# Exploring a minibinder for the hydrogenase chaperone HypC/HupF

The target was the hydrogenase assembly chaperone HypC/HupF from Thermoprotei.

Target sequence: MGVPGRVVKILEEGLALVDFGGIQREVDVSFIPDVKPGDYVVVHAGVAVSRLDPQAAEEALQAWRRLLDEMDRLIEERLSEVESSARS

Starting minibinder: SERERERARRQRAREALHDRKQRELRAELRDRLGLSDEQIEGVADILKELFERIKEAAGPDMDDQIFEATMERAYESLLAKTTARARAAAQ

Co-folded model of the target and the binder:
């Protein structure tokens, strides 16, 4: 449904920068009362739709960070294979 | 249903995004890095694999903006590492 993120800073009334495990995007937070940096929110279609418990949010964000790290490892491995294939 | 139509629209948007990134990647590899067609195909295959991994992790319902941001992150990582390796090989 929605994606958990952590509010990094308030850009202006109703608009915040939100981190999604290493990816940051502007999010409409006008439906979340008293949103502050450090709050965790669930984001759907560019809009924060609810607050989220910090523990549950951190687990989801760590899962996404692991995905990004895994992709970086995959890139290195596969580029090595491409180079080896081209030389043999 | 509305859920099925939304998922179909989202799937089409994801495929369109991948196609766009493939065109951008191939142009960068050919025009800026001067890679051979064989090398370009090898790197393009990697981008396809990254796309499939992101789709698998995201599922059918992930927010379009987050999906796009994740694809962009993967694209930038692939291009940066390919560039570094191409320049190292030229020395």
């Amino acid at each position: 449904m929605g994606v958990p993120g952590r509010v990094v800073k308030i850009l202006e009334e109703g608009l915040a920068l939100v981190d999604f495990g290493g990816i940051q995007r502007e999010v409409d937070v006008s439906f979340i009362p008293d949103v502050k940096p450090g709050d965790y929110v669930v984001v759907h279609a560019g809009v924060a739709v609810s607050r989220l418990d910090p523990q549950a949010a951190e687990e989801a964000l760590q899962a996404w960070r692991r995905l990004l790290d895994e992709m970086d490892r995959l890139i290195e491995e596969r580029l090595s294979e491409v180079e080896s294939s081209a030389r043999s | 249903s509305e859920r099925e139509r939304e998922r179909a629209r989202r799937q089409r948007a994801r495929e369109a995004l991948h196609d766009r990134k493939q065109r951008e990647l191939r142009a960068e590899l050919r025009d800026r890095l001067g890679l051979s067609d064989e090398q370009i195909e090898g790197v393009a295959d990697i981008l396809k694999e990254l796309f499939e991994r992101i789709k698998e992790a995201a599922g059918p319902d992930m927010d379009d903006q987050i999906f796009e941001a994740t694809m962009e992150r993967a694209y930038e990582s692939l291009l940066a590492k390919t560039t570094a390796r191409a320049r190292a090989a030229a020395q």

Every structure and outcome you will meet here was predicted by computer, and none was measured.

## Lys81 to Leu

Let's begin on the binder's third helix, where Lys81 formed a salt bridge with the target's Asp72 and lay against Ile75 and Glu76. Changing it to leucine left the modelled interface about as good as before, so the starting design remained the running best.

Leucine kept only the Ile75 contact. The lysine's charge seemed dispensable in this design, although a new hydrogen bond from binder Arg85 to target Ser80 may have offered some compensation.

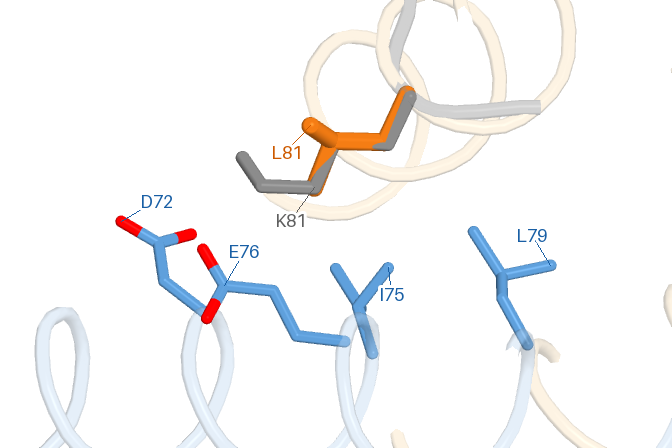
Lys81 to Leu beside target Asp72, Ile75, Glu76 and Leu79, with the old side chain gray, the new one orange and target residues blue. Only one of the repeated predictions is pictured each time, with dashes for its possible hydrogen bonds; the discussion ignores those that don't recur across predictions.

## Glu6 to Gln and Lys81 to Gly

Next, the same lysine became glycine, while binder Glu6, a first-helix residue with no stable target contact, became glutamine. The pair was neither superior nor inferior by the score, and was set aside.

Gln6 stayed clear of the target, and Gly81 only grazed target Leu79. Again, the design appeared to manage without the lysine.

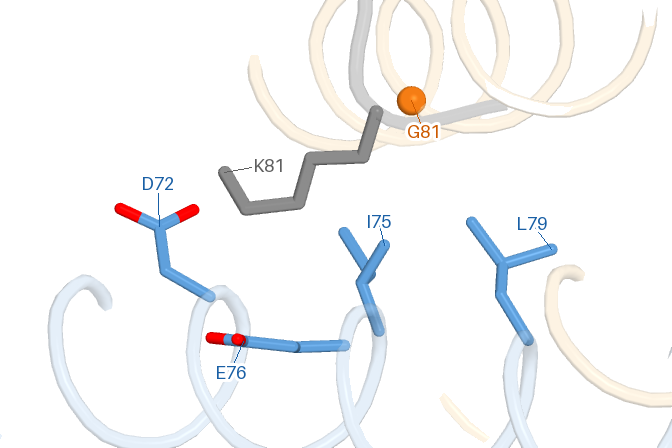
Lys81 to Gly, with target Asp72, Ile75, Glu76 and Leu79.

## Arg53 to Phe

On the binder's second helix, Arg53 rested against target Leu74. Phenylalanine here was predicted to leave binding essentially unchanged, and we still had the same running best.

The ring reached target Leu67, Glu70 and Met71, but binder Ile46, Glu49 and Ala57 each lost a contact. Perhaps accommodating a rigid ring cost as much as it gained.

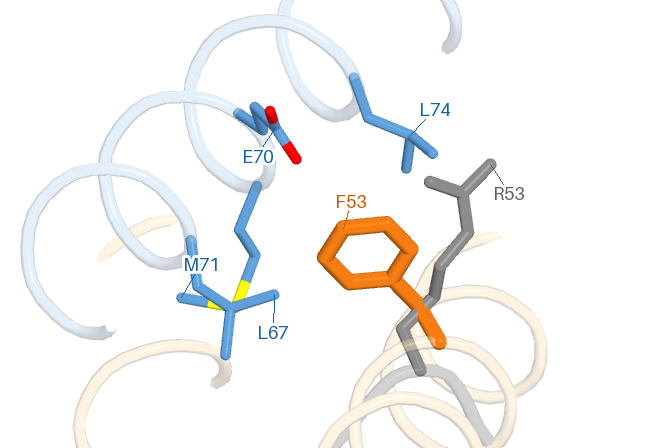
Arg53 to Phe, with target Leu67, Glu70, Met71 and Leu74.

## Arg73 to Gln

Binder Arg73, on the third helix, touched target Ile23 and formed a salt bridge with Asp72. The glutamine version was a comparable predicted binder and was not kept.

Gln73 gave up both contacts and settled against target Leu68. Binder Ser77 and Lys81 still engaged Asp72, which may have made the arginine's bridge expendable.

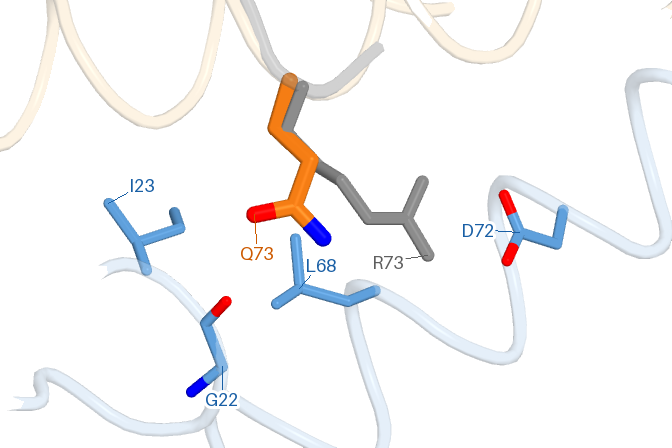
Arg73 to Gln, with target Gly22, Ile23, Leu68 and Asp72.

## Arg53 to Met

Back at binder Arg53, the neighbour of target Leu74, this step substituted methionine. The modelled interface improved, and this design became the running best.

Met53 lay against target Leu67, Glu70 and Met71, just as phenylalanine had. So why the difference? A flexible nonpolar chain probably fitted this largely hydrophobic patch with less disturbance, since binder Ile46 and Ala57 now kept their contacts.

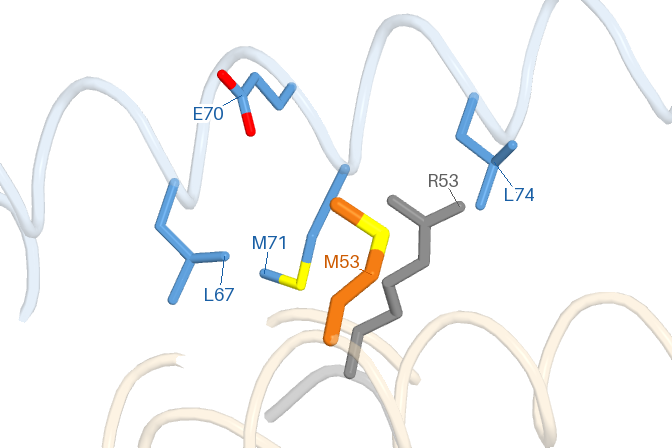
Arg53 to Met, with target Leu67, Glu70, Met71 and Leu74.

## Gln39 to Ala and Met62 to Phe

Binder Gln39, on the second helix, touched target Ala86, and Met62, in the loop following that helix, touched target Trp64. They became alanine and phenylalanine, respectively. Together they made a far better predicted binder, and both were carried forward in the new running best.

Phe62 contacted both Val3 and Trp64 of the target, while Ala39 only brushed Val82. Binder Asp63 also reached target Val3, and binder Glu38 gained a hydrogen bond to target Ser85. An aromatic ring plausibly suited the space between valine and tryptophan, but this step alone could not divide the credit.

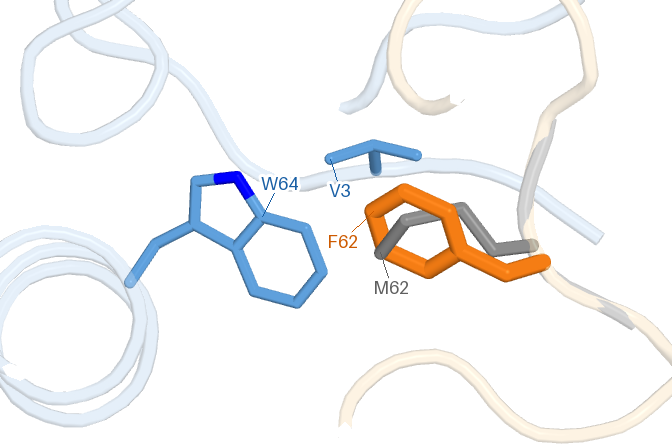
Met62 to Phe, with target Val3 and Trp64.

## Asp63 to Phe and Arg73 to Val

In the binder's loop, Asp63 touched target Val3 and hydrogen-bonded to the backbone of Ala45. It became phenylalanine, while Arg73, the partner of target Ile23 and Asp72, became valine. The modelled interface deteriorated sharply, and both mutations were dropped.

Phe63 still touched Val3 but could not supply the hydrogen bond, and Val73 scarcely reached target Leu68. Since glutamine had been tolerated at 73, the aspartate was my first suspect, though either mutation could have contributed.

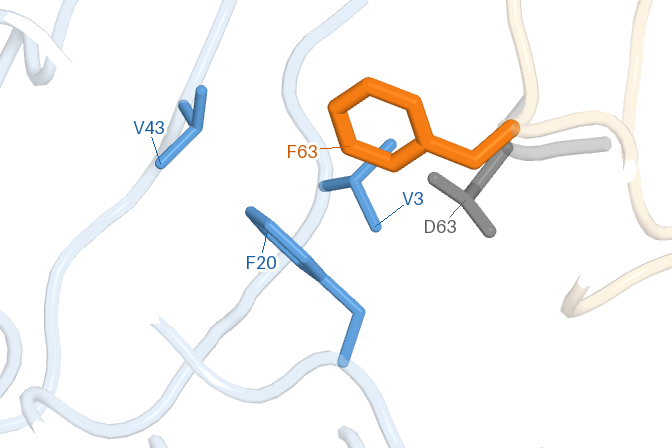
Asp63 to Phe, with target Val3, Phe20 and Val43, and the old binder superimposed on the new pose.

## Ile66 to Phe and Leu78 to Asn

On the binder's third helix, Ile66, which met target Phe20, became phenylalanine, and Leu78, which met target Ile75, became asparagine. This combination was predicted to diminish binding greatly, so the running best stood.

Phe66 reached target Val3, Phe20 and Trp64, whereas Asn78 nearly lost touch with Ile75. The ring may have crowded its neighbours, or the polar amide may have suited a hydrophobic partner poorly.

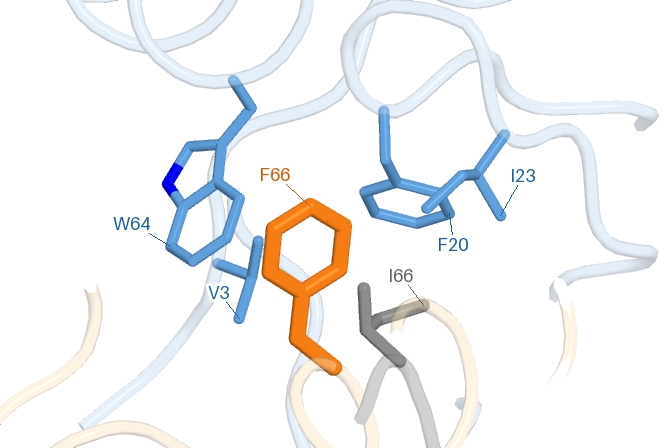
Ile66 to Phe, with target Val3, Phe20, Ile23 and Trp64.

## Glu49 to Lys and Ala58 to Gln

Now consider the binder's second helix, where Glu49 formed a salt bridge with target Arg78 and Ala58 just grazed target Trp64. With lysine at 49 and glutamine at 58, the design was far inferior by the score and was discarded.

Lys49 lost the bridge and put like charges near each other. Gln58 leaned on Trp64, but that tryptophan lost its contact with binder Ala57 and its hydrogen bond to binder Thr70. Either disruption could have explained the result.

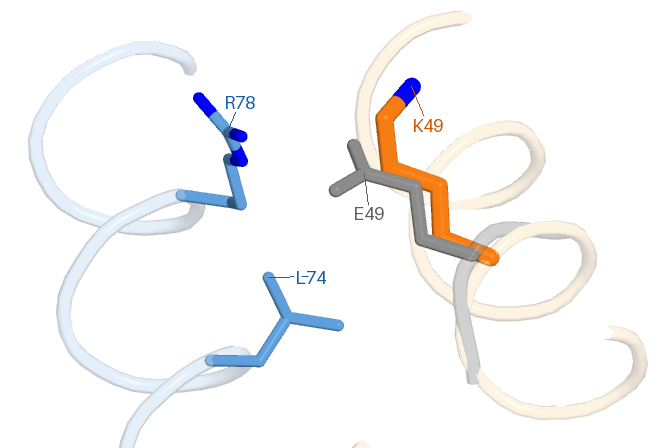
Glu49 to Lys, with target Leu74 and Arg78.

## Phe62 to Val

Here the binder's loop residue Phe62, nestled against target Val3 and Trp64, was changed to valine. The result was a much poorer predicted binder, and phenylalanine stayed.

Val62 made no lasting target contact, and binder Asp63 lost Val3 too. Being hydrophobic was evidently insufficient, probably because valine lacked the reach.

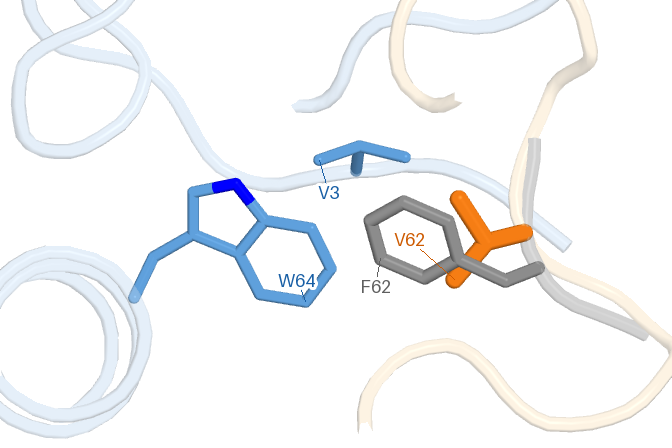
Phe62 to Val, with target Val3 and Trp64.

## Leu78 to Tyr and Arg85 to Tyr

This step placed tyrosines on the binder's third helix. One replaced Leu78, beside target Ile75. The other replaced Arg85, which touched target Leu79 and formed salt bridges with Glu76 and Glu83. The modelled interface deteriorated, and neither was retained.

Tyr78 still met Ile75, while Tyr85 merely rested against Glu83. Removing a positive charge from that acidic patch was a plausible cause, although the mutations were not tested separately.

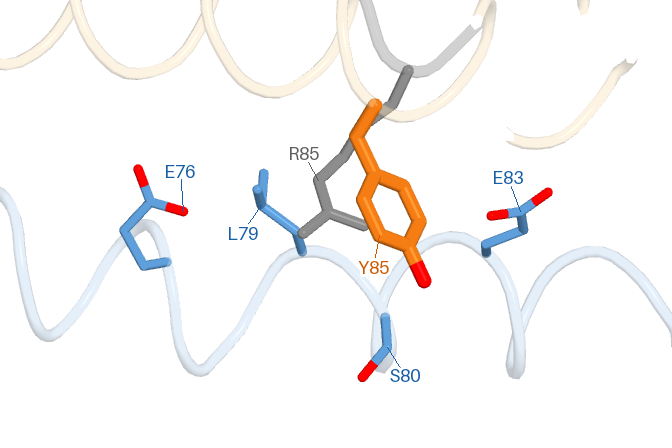
Arg85 to Tyr, with target Glu76, Leu79, Ser80 and Glu83.

## Phe62 to Leu

What about leucine in place of binder Phe62, between target Val3 and Trp64? It was predicted to diminish binding, though less than valine had, and the running best was unchanged.

Leu62 held on to Trp64, but neither it nor binder Asp63 contacted Val3. Its intermediate size apparently covered only part of the site.

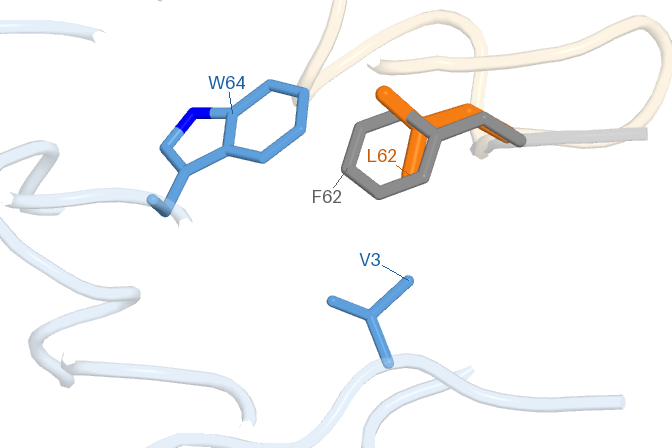
Phe62 to Leu, with target Val3 and Trp64.

## Asp63 to Ser

Next door, binder Asp63, which touched target Val3 and bonded to the Ala45 backbone, became serine. This design was inferior by the score and went no further.

Ser63 lost the hydrogen bond and hardly touched Val3. With no accompanying mutation, this pointed to the aspartate as an anchor for the loop, with serine probably too short to substitute.

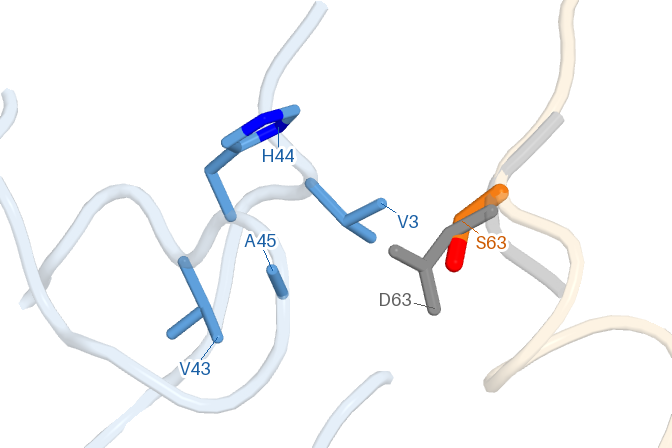
Asp63 to Ser, with target Val3, Val43, His44 and Ala45.

## Phe62 to Tyr

Binder Phe62, again starting against target Val3 and Trp64, was then changed to tyrosine. The modelled interface held steady, and the running best kept its phenylalanine.

Tyr62 preserved both contacts. Set beside valine and leucine, this suggested that a large aromatic ring was what counted, while the hydroxyl made little difference.

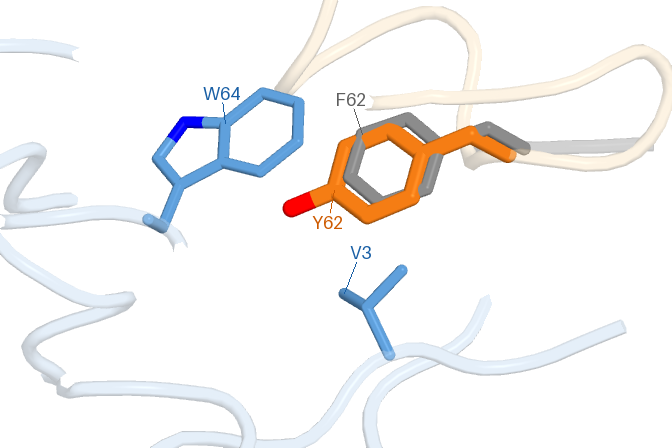
Phe62 to Tyr, with target Val3 and Trp64.

## Lys81 to His

We returned to binder Lys81, with its salt bridge to target Asp72 and contacts with Ile75 and Glu76. Histidine there gave a poorer predicted binder and was not adopted.

His81 kept Ile75 and Glu76 but lost the bridge. Yet leucine and glycine had lost it without penalty in the starting design, so the contacts alone did not explain this. The ring's shape or the intervening mutations may have mattered.

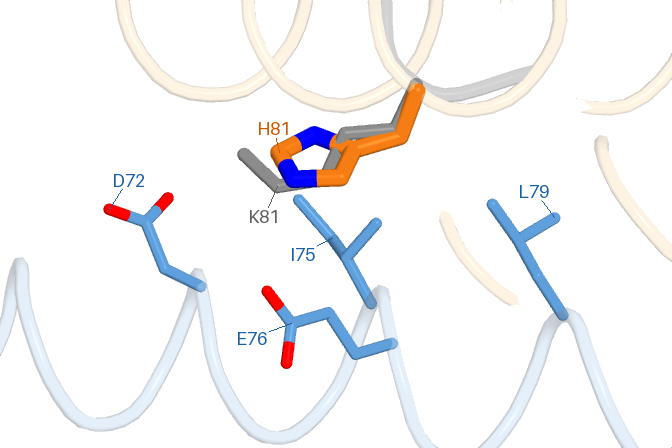
Lys81 to His, with target Asp72, Ile75, Glu76 and Leu79.

## Ile54 to Val

On the binder's second helix, Ile54 sat against target Met71. Trimming it to valine had no clear effect on predicted binding, and isoleucine remained.

Val54 still reached Met71, so the extra carbon seemed to contribute little.

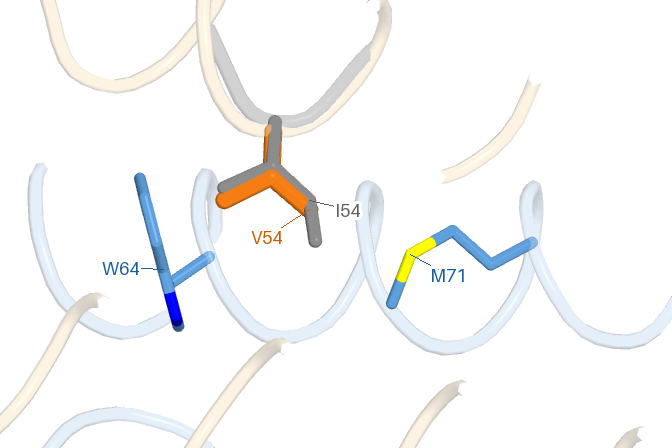
Ile54 to Val, with target Trp64 and Met71.

## Val43 to Met and Asp63 to Thr

Binder Val43, on the second helix and only lightly touching target Leu79 and Val82, became methionine. Alongside it, Asp63, the partner of target Val3 and Ala45, became threonine. The pair proved far inferior by the score and was left behind.

Met43 engaged Leu79 and Val82 more fully, but Thr63 had no stable target contact. Binder Phe62 also lost Val3, and Ala57 lost Trp64. This fitted the idea of a loop loosened without its aspartate, though methionine could have shared the blame.

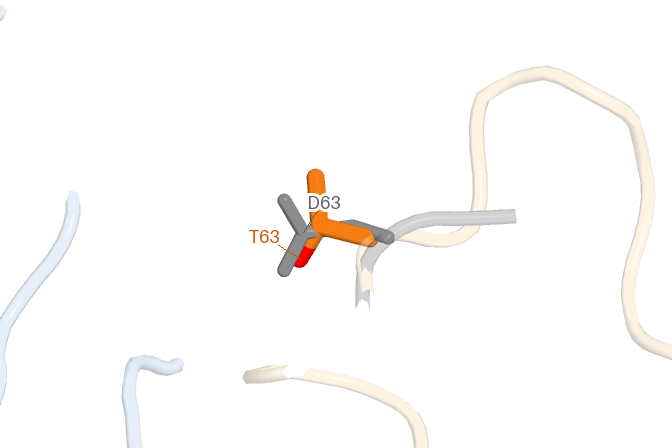
Asp63 to Thr, with the old binder superimposed on the new pose and no target residue near enough to draw.

## Phe62 to Val and Thr70 to Leu

Binder Phe62, against target Val3 and Trp64, became valine, while Thr70, which touched and hydrogen-bonded to Trp64 from the third helix, became leucine. Predicted binding was greatly diminished, and the running best stayed in place.

Leu70 met target Ile23, Trp64 and Leu67 but gave up the hydrogen bond, and Val62 touched only Trp64. Valine alone had already been very costly in the model, so we learned only that leucine did not rescue it.

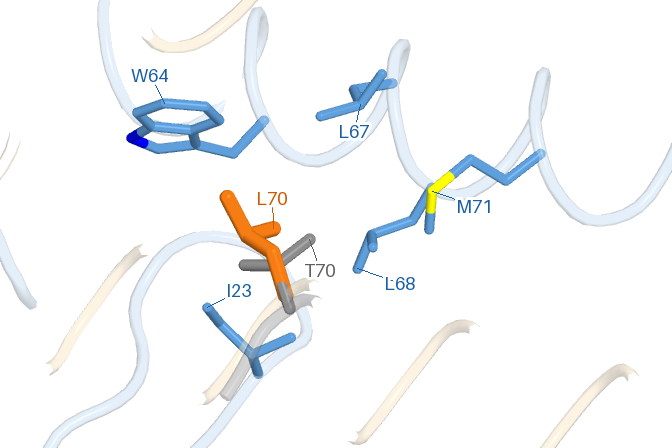
Thr70 to Leu, with target Ile23, Trp64, Leu67, Leu68 and Met71.

## Phe62 to Val and Gln65 to Glu

The same valine replacement of binder Phe62 was paired with glutamate in place of binder Gln65, which had skimmed target Ala45 and Gly46. The modelled interface deteriorated severely, and the pair was not kept.

Glu65 gained a hydrogen bond to the backbone of target Gly46, but Val62 had no stable contact. That bond apparently could not make up for the missing ring.

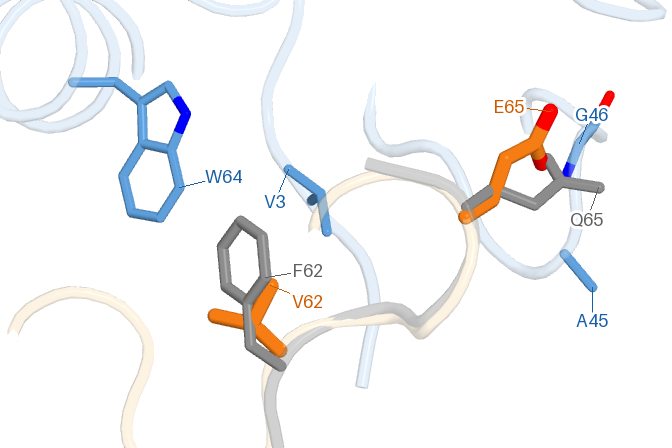
Gln65 to Glu and Phe62 to Val, with target Val3, Ala45, Gly46 and Trp64.

## The best design and what this target wants

The overall best carried Gln39 to Ala, Arg53 to Met and Met62 to Phe. It was a far better predicted binder than the starting design, and its interface was modelled with confidence.

Final sequence: SERERERARRQRAREALHDRKQRELRAELRDRLGLSDEAIEGVADILKELFEMIKEAAGPDFDDQIFEATMERAYESLLAKTTARARAAAQ

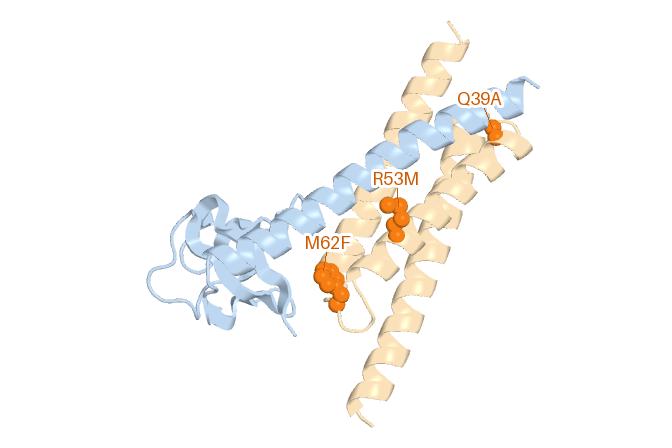
The whole final complex, with the target pale blue, the binder pale orange and side chains that differ from the start as orange spheres.

So what should you take away? The predictions favored an aromatic ring, phenylalanine or tyrosine, at binder position 62 against target Val3 and Trp64. They favored aspartate at 63, bonded to the target's Ala45 backbone, and flexible methionine at 53 against target Leu67, Glu70 and Met71.

Around these, the best model kept nonpolar binder residues at 46, 50, 54, 57, 74 and 78 along the target's long helix, with Ile66 against target Phe20 and Thr70 bonded to target Trp64. Binder Glu49 paired with target Arg78, and binder Arg85 with target Glu76 and Glu83. Those charges looked worth keeping, though the evidence came only from double mutations. The binder's salt bridges to target Asp72 were individually dispensable in the starting design.

The predictions argued against valine or leucine at binder position 62, replacing Asp63, and histidine at 81. They also gave little reason to chase extra contacts while sacrificing the loop's hold on the target.